# A minibinder against a DUF465 domain-containing protein

The site on this DUF465 domain-containing protein from Alteromonadales posed the problem of binding a largely polar, helical surface rich in lysine and histidine. Such side chains interact well with water, so a binder has to repay the cost of covering them through close packing, hydrogen bonds or complementary charge. All structures and binding outcomes described here were computed, and none came from an assay.

Target sequence: MQNEKHPLNHEFPEHAIDIAKLKSDDPEFAALAKEYHKLDHHIYGLEASDIPTTDSHFIELKNRRLALKDQIYQKLINGDF

Starting minibinder, 83 residues: SEEEEIKALLKYIDGLIDTAYDLSGELPDSAEAYLEGYRLGMKLEAAEANPNVTIEELKALAKEIENFIARLKKEVAEAKAAQ

Predicted complex (target, then binder):
Amino acid sequence: MQNEKHPLNHEFPEHAIDIAKLKSDDPEFAALAKEYHKLDHHIYGLEASDIPTTDSHFIELKNRRLALKDQIYQKLINGDF
Amino acid sequence: SEEEEIKALLKYIDGLIDTAYDLSGELPDSAEAYLEGYRLGMKLEAAEANPNVTIEELKALAKEIENFIARLKKEVAEAKAAQ
Repeated sequence: MQNEKHPLNHEFPEHAIDIAKLKSDDPEFAALAKEYHKLDHHIYGLEASDIPTTDSHFIELKNRRLALKDQIYQKLINGDF
Repeated sequence: SEEEEIKALLKYIDGLIDTAYDLSGELPDSAEAYLEGYRLGMKLEAAEANPNVTIEELKALAKEIENFIARLKKEVAEAKAAQ
């Protein structure tokens, strides 16, 4: 089955506490995490429901998810320490 | 006003769905939660696009998501207690 979930705590297991803290403290991070999770649920639901969509649309959605994941990662490694 | 109440309800519901997404990611077996989150997320998108959406419809959606959150919180707590 190609249908997978990508919650942030599975993608960045070492940063679970940091993710929770930044969601509380950093509005920009909170917005990124929210958009990421919404998109991840959307992609999962489309794949699980057999609703027809184009390969280019799936690629676009997955590229957006990767871009959000990368932005989130940058804030995790560049956060105040 | 009715327009202000609709705007406030949509903002409230947006916060609820975000909470639900966070909780679903904490479950060890999150497939069912992900599908419900997707379904409720689609209902919210439809409500946001509906120029004729009613306060009654938004309150019903908010209640659905509140009930989902309550179930998720229970499941997360049970999963942690089993650890």

In the starting model, binder helix 1 presented Asp14, Asp18 and Asp22 to target lysines and laid Tyr21 across target His37, Lys38 and His41. Binder helix 2 contributed Tyr34, Leu35 and Tyr38. A script chose the mutations, and each variant was compared with the parent sequence, meaning the best design up to that point. All mutations were in the binder.

## The helix 2 tyrosines and the acidic face of helix 1

Tyr34Trp left predicted affinity about the same. On helix 2, the tyrosine had rested against target Lys5, Asp40, His41 and Tyr44 and hydrogen-bonded to Asp40. Tryptophan gave up that bond but kept the packing and also reached target Pro7, suggesting that a large aromatic surface could serve without the hydroxyl. The mutation was not kept.

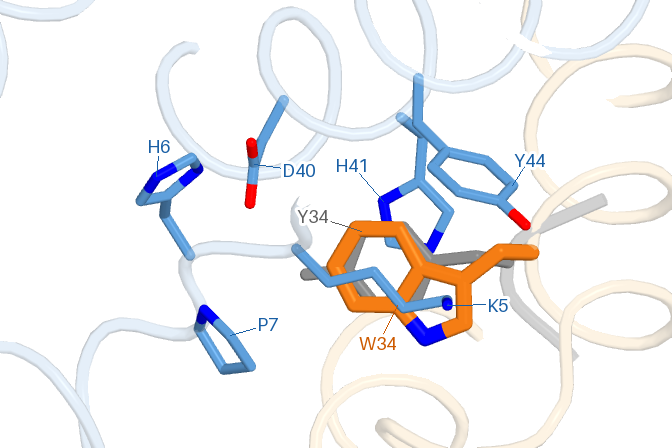
Tyr34Trp, with the old side chain in gray, the new one in orange, and target residues including Lys5, Pro7, Asp40 and Tyr44 in blue. These views use one predicted model apiece and draw its polar contacts as dashes; the description keeps to bonds found in a majority of the models.

Asp14Tyr/Ser30Tyr was predicted to bind far worse and was discarded. Binder Asp14 had formed a salt bridge with target Lys34, while Ser30, in the binder's loop, lay against target Lys5. The variant could not be placed reliably on the target, so lost charge and added bulk both remained possible causes.

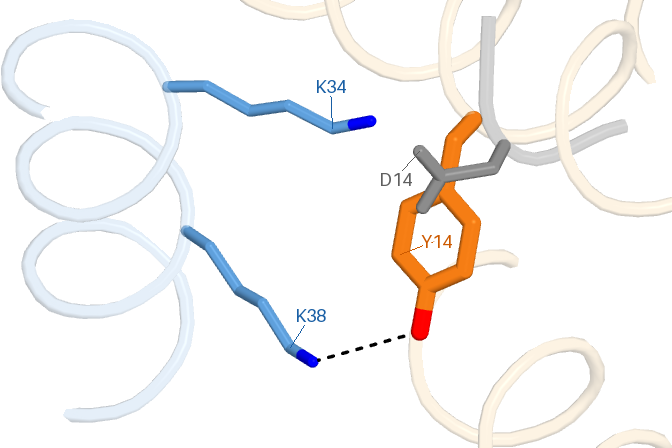
Asp14Tyr beside target Lys34 and Lys38.

With Asp14Glu/Tyr38Phe, the modelled interface was about as good as before, and the parent sequence stayed. Glutamate preserved the negative charge but only grazed target Lys34. Phenylalanine covered target His41, His42 and Gly45 as tyrosine had. Neither the exact salt bridge nor the hydroxyl at binder position 38 appeared essential.

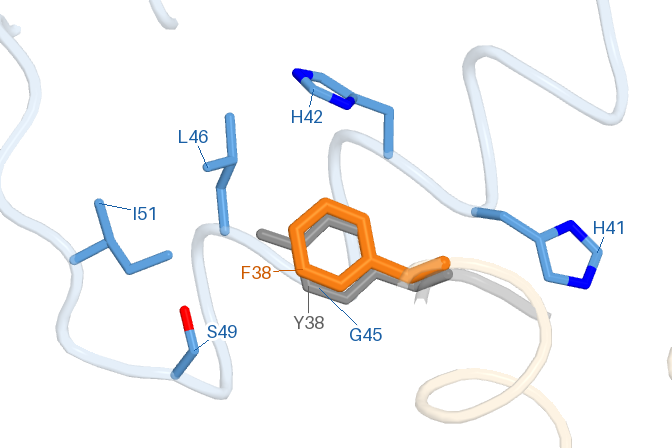
Tyr38Phe with nearby target residues, including His41, His42 and Gly45.

Asp14Met/Asp22Ser decreased predicted affinity sharply and was dropped. It removed the carboxylate paired with target Lys34 and the one that had bridged to target Lys23 and hydrogen-bonded to His37. Weaker attraction to the lysines was a plausible cause, but no dependable complex emerged to show it.

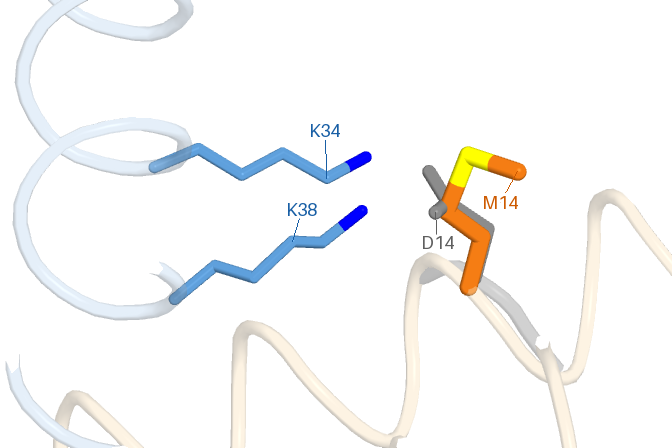
Asp14Met near target Lys34 and Lys38, with the variant laid onto the parent sequence's pose.

## Helix 1, the loop and the surface around target His41

Gly25Thr made little difference to predicted binding and was not adopted. Glycine, near the end of binder helix 1, had only brushed target Pro7 and His10. Threonine settled against target Pro7 and His37, but the hydrogen bond from binder Ser24 to target His41 disappeared. The gain and loss may have cancelled.

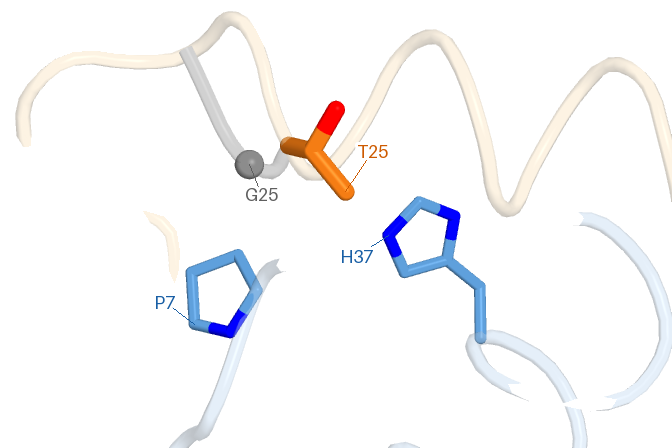
Gly25Thr with target Pro7 and His37.

For Ser30Thr/Tyr34Gln, the modelled interface deteriorated greatly, and the variant was set aside. Both original residues had contacted target Lys5, and the tyrosine also spanned target Asp40, His41 and Tyr44. Glutamine can form hydrogen bonds but lacks a broad ring. That loss was a reasonable suspect, although the binding geometry was uncertain and the threonine could have contributed.

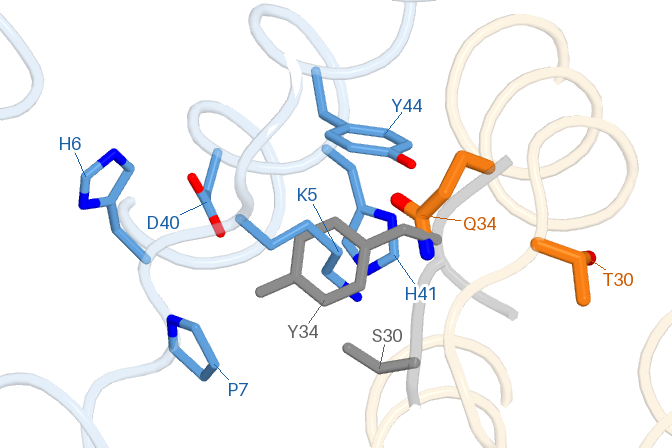
Ser30Thr/Tyr34Gln near target Lys5, Asp40, His41 and Tyr44.

Asp14Ile/Tyr21Ala was predicted to bind much worse and was not retained. Isoleucine could not replace the salt bridge to target Lys34, and alanine was presumably too short to cover target His37, Lys38 and His41. The prediction gave no trustworthy arrangement, and the two effects could not be separated.

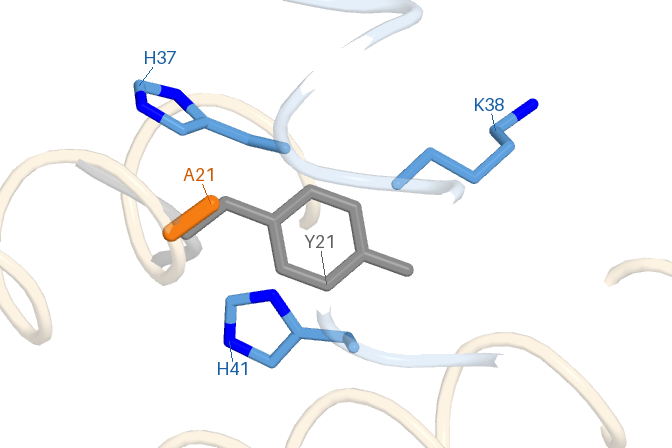
Tyr21Ala by target His37, Lys38 and His41, with the variant superimposed on the parent sequence's pose.

Tyr34His decreased predicted affinity and was rejected. Its contacts could not be assigned with confidence. Since tryptophan had been tolerated here, the likely reading was that a smaller, more polar ring covered too little of the surface formed by target Lys5, Asp40, His41 and Tyr44.

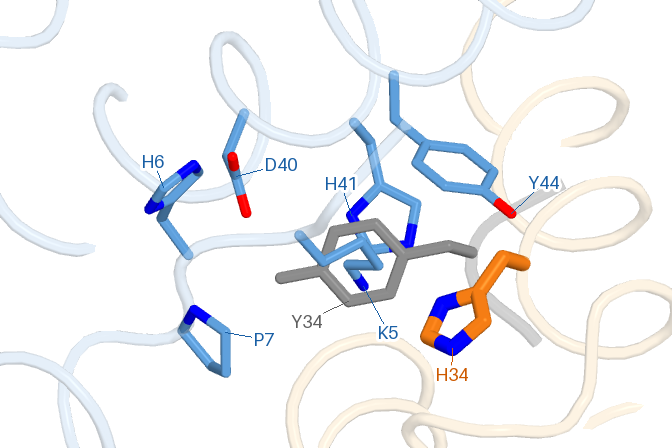
Tyr34His among target Lys5, Asp40, His41 and Tyr44.

After Tyr21His, predicted binding was essentially unchanged, and the parent sequence stood. Histidine stayed against target Lys38 and His41 but no longer reached His37, and binder Ser24 lost its hydrogen bond to target His41. Binder position 21 seemed more tolerant of a small ring than position 34.

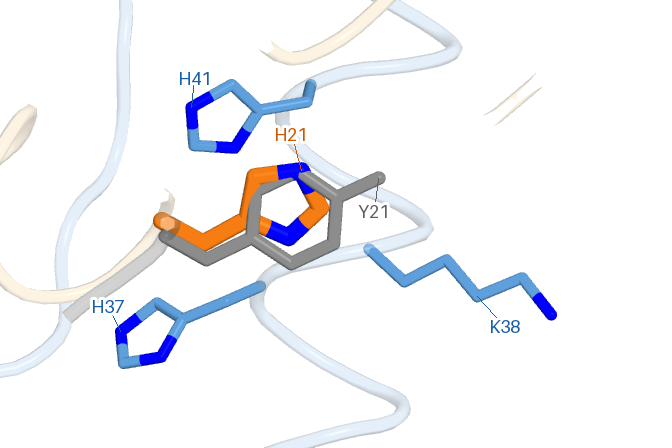
Tyr21His facing target His37, Lys38 and His41.

Glu26Gly had no appreciable effect on predicted affinity and was not carried forward. Neither residue made a persistent contact with the target. Glycine usually destabilizes a helix, but any such cost near the end of binder helix 1 did not show in the outcome.

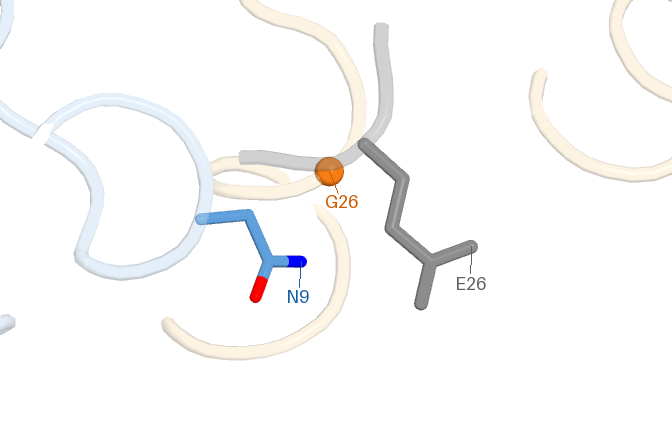
Glu26Gly and target Asn9.

With Tyr21Met/Tyr38Asp, the modelled interface improved, and this variant became the parent sequence. Flexible methionine preserved the packing against target His37, Lys38 and His41, so a ring was not required there. Aspartate lost contact with target Gly45 but remained against His41 and His42 and gained a hydrogen bond to His42, whose imidazole is a natural partner for a carboxylate. Elsewhere, binder Asp14 gained a salt bridge to target Lys38, while binder Ser24 lost its bond to target His41. Neither mutation was tested alone, so the credit belonged to the pair.

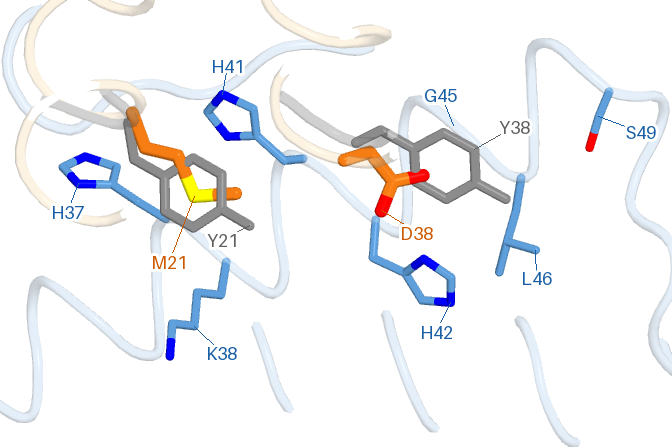
Tyr21Met/Tyr38Asp along target His37, Lys38, His41 and His42.

## Helix 2 against target Asp40, His42 and Tyr44

Pro28Leu/Tyr34His was predicted to bind far worse than the new parent sequence and was discarded. Binder Pro28 had made no lasting target contact, though its rigidity may have shaped the loop. Histidine at binder position 34 had already been unfavorable alone. Without a credible model of the complex, the leucine's share remained unclear.

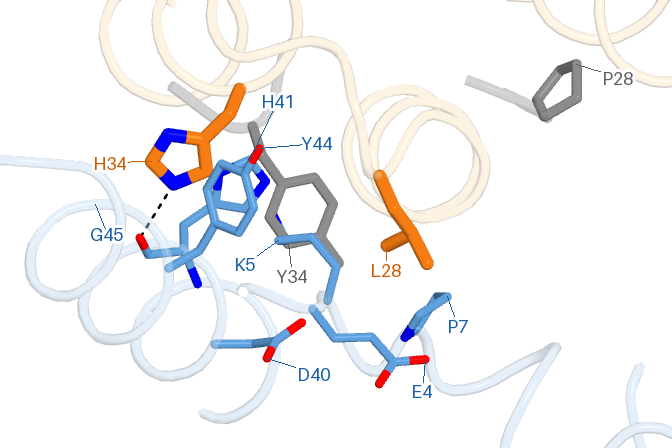
Pro28Leu/Tyr34His with target residues including Lys5, Pro7, Asp40 and Tyr44.

Tyr34Gln caused a large decrease in predicted affinity, so the tyrosine stayed. Although the variant's placement was unreliable, this single mutation showed that glutamine was enough to do the damage. A slender amide probably could not replace the ring's packing against target Lys5, Asp40, His41 and Tyr44.

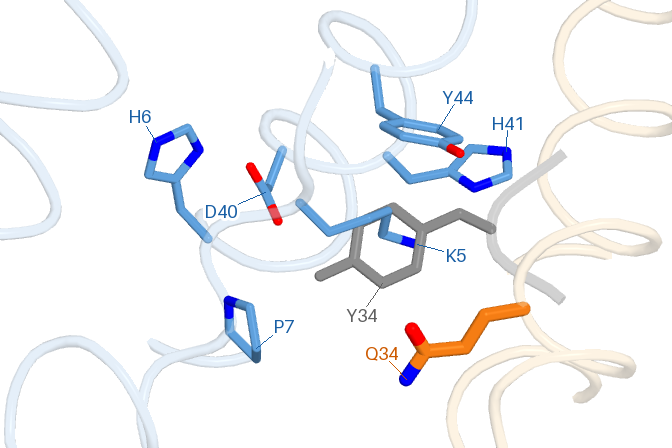
Tyr34Gln beside target Lys5, Asp40, His41 and Tyr44.

Under Leu35Arg, the modelled interface deteriorated, and the mutation was dropped. Leucine had leaned on the ring of target Tyr44, whereas arginine scarcely met it. The loss of nonpolar packing was the simplest explanation, and added positive charge may also have suited this lysine-rich site poorly.

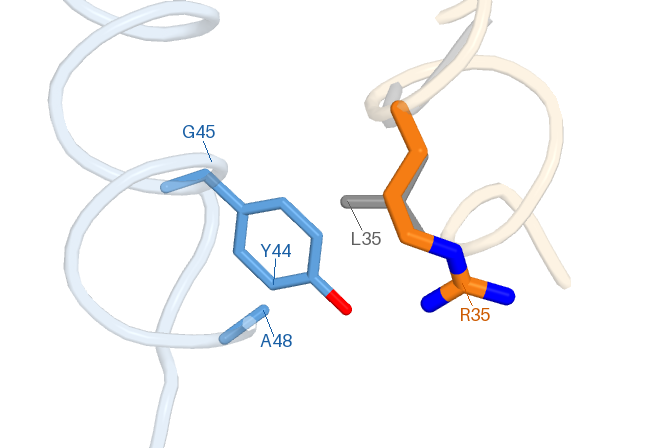
Leu35Arg near target Tyr44, Gly45 and Ala48.

Gly25Glu/Asp38Tyr was predicted to bind much worse and was not kept. No well-defined complex was obtained. Restoring tyrosine removed the carboxylate that bonded to target His42, but the starting design had accommodated that tyrosine. Suspicion therefore also fell on glutamate, which may have been too long or too charged for the space near target Pro7 and His10.

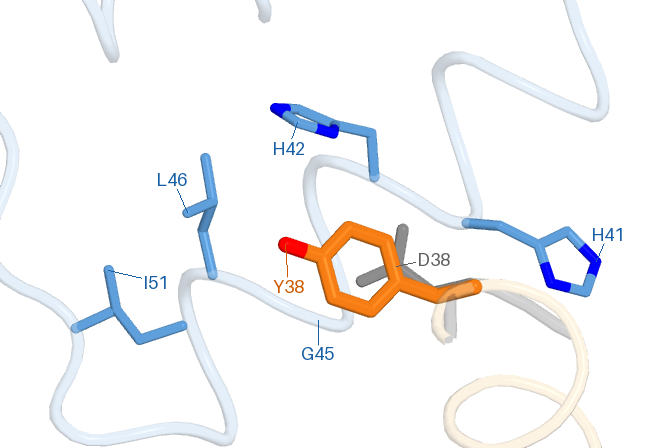
Asp38Tyr opposite target His41, His42 and Gly45.

Asp18Asn/Tyr34Ser decreased predicted affinity steeply and left the parent sequence in place. Asparagine removed the charge paired with target Lys23, and serine removed the ring beside target Asp40 and Tyr44. The new contacts were unresolved. The result fitted a need for a large aromatic at binder position 34, without isolating either mutation.

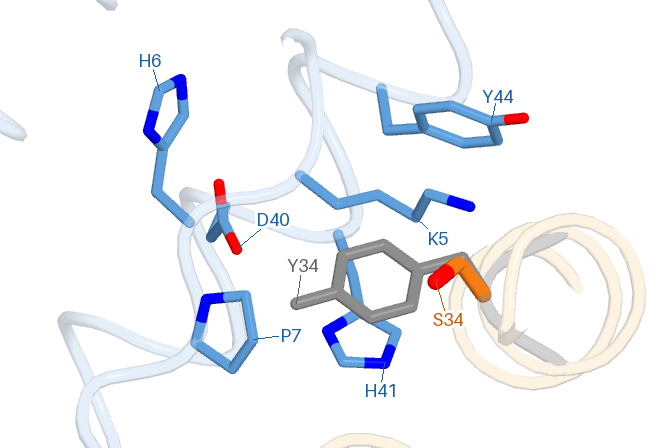
Tyr34Ser near target Lys5, Asp40 and Tyr44, with the variant overlaid on the parent sequence's pose.

## Helix 1 against target Lys23 and Lys34

Asp22Trp was predicted to bind far better and became the parent sequence. Aspartate had made a salt bridge with target Lys23 and a hydrogen bond to His37. Tryptophan packed against both and extended to target Ile19 and Ala33. The backbone of binder Gly25 also gained a hydrogen bond to target His10, while binder Asp18 lost its salt bridge to target Lys23. Burying nonpolar surface under the broad indole apparently outweighed those ion pairs, which often contribute little when exposed to water.

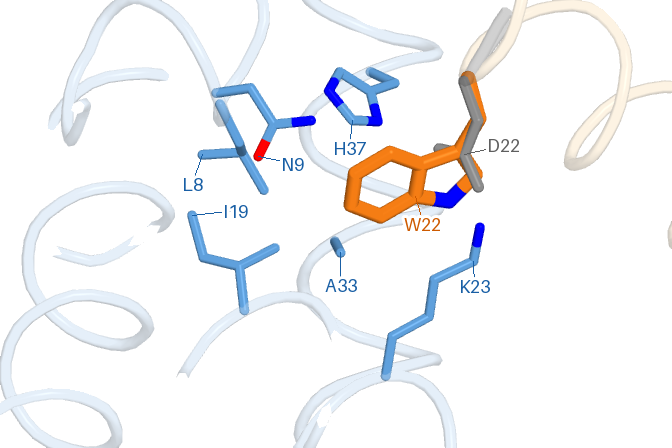
Asp22Trp among target Ile19, Lys23, Ala33 and His37.

With Ile17Met/Asp18Thr, predicted affinity decreased, and neither mutation was retained. Methionine lost isoleucine's slight contact with target Lys38, while threonine lay against target Lys34 as aspartate had. Binder Asp14 lost its bridge to target Lys38, binder Gly25 its bond to target His10, and binder Ser30 its contact with target Lys5. In exchange, binder Ser24 bonded to target His41, and binder Pro28 engaged target Lys5 and His10. These mixed changes did not single out a cause.

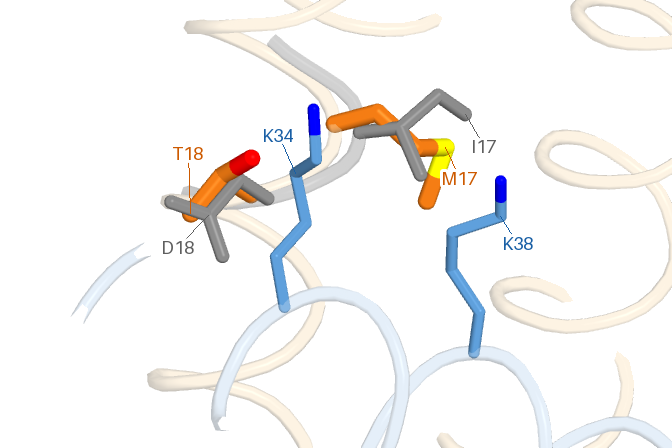
Ile17Met/Asp18Thr beside target Lys34 and Lys38.

## The start of helix 2, near target Lys5

Ala31Asp/Ile65Leu increased predicted affinity and was carried forward. Alanine had simply rested against target Tyr44. Aspartate kept that contact, hydrogen-bonded to the tyrosine and formed a salt bridge with target Lys5. Binder Ser24 regained its bond to target His41, and the backbone of binder Pro28 bonded to target Lys5. Binder Gly25 lost its bond to target His10, and binder Ser30 its packing on target Lys5. Position 65, on binder helix 3, had no consistent target contact with either side chain. Aspartate was thus the likelier contributor, though an effect of leucine on the fold could not be excluded.

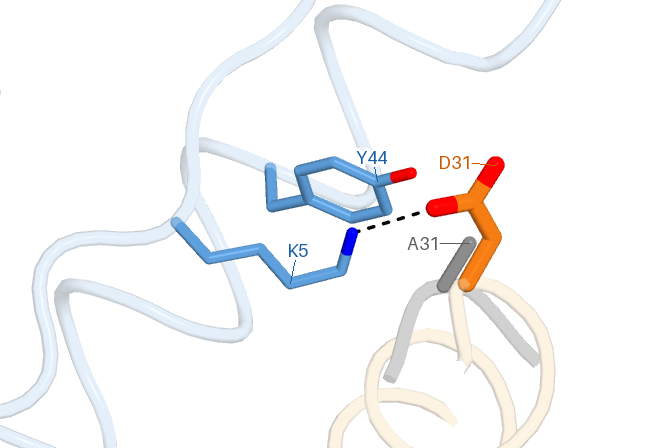
Ala31Asp with target Lys5 and Tyr44.

## The whole interface

The best design carried Tyr21Met/Asp22Trp/Ala31Asp/Tyr38Asp/Ile65Leu. It was predicted to bind far better than the starting design, and its interface was modelled with confidence.

Final sequence: SEEEEIKALLKYIDGLIDTAMWLSGELPDSDEAYLEGDRLGMKLEAAEANPNVTIEELKALAKELENFIARLKKEVAEAKAAQ

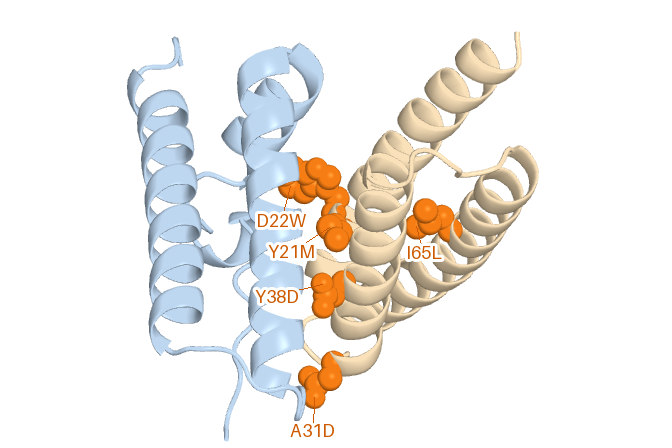
The final complex, with the target in pale blue, the binder in pale orange and side chains that differ from the start as orange spheres.

The predictions favored large aromatic anchors on both contacting helices of the binder. Tryptophan at position 22 covered target Ile19, Lys23, Ala33 and His37. Tyrosine at position 34, or tryptophan as tested in the starting design, covered target Lys5, Asp40, His41 and Tyr44. Binder position 21 accepted methionine, tyrosine or histidine, all able to reach target Lys38 and His41, and binder Leu35 supplied nonpolar packing against target Tyr44.

Around these anchors, the models favored carboxylates with specific partners: binder Asp14 with target Lys34 and Lys38, binder Asp31 with target Lys5 and Tyr44, and binder Asp38 with target His42. The evidence for each came from paired mutations and was less direct.

The predictions argued against smaller polar side chains at binder position 34 and arginine at position 35. More tentatively, they disfavored uncharged replacements for binder Asp14. They also argued against assuming that every target lysine needs an acid, since beside target Lys23 broad packing was predicted to serve much better than a salt bridge.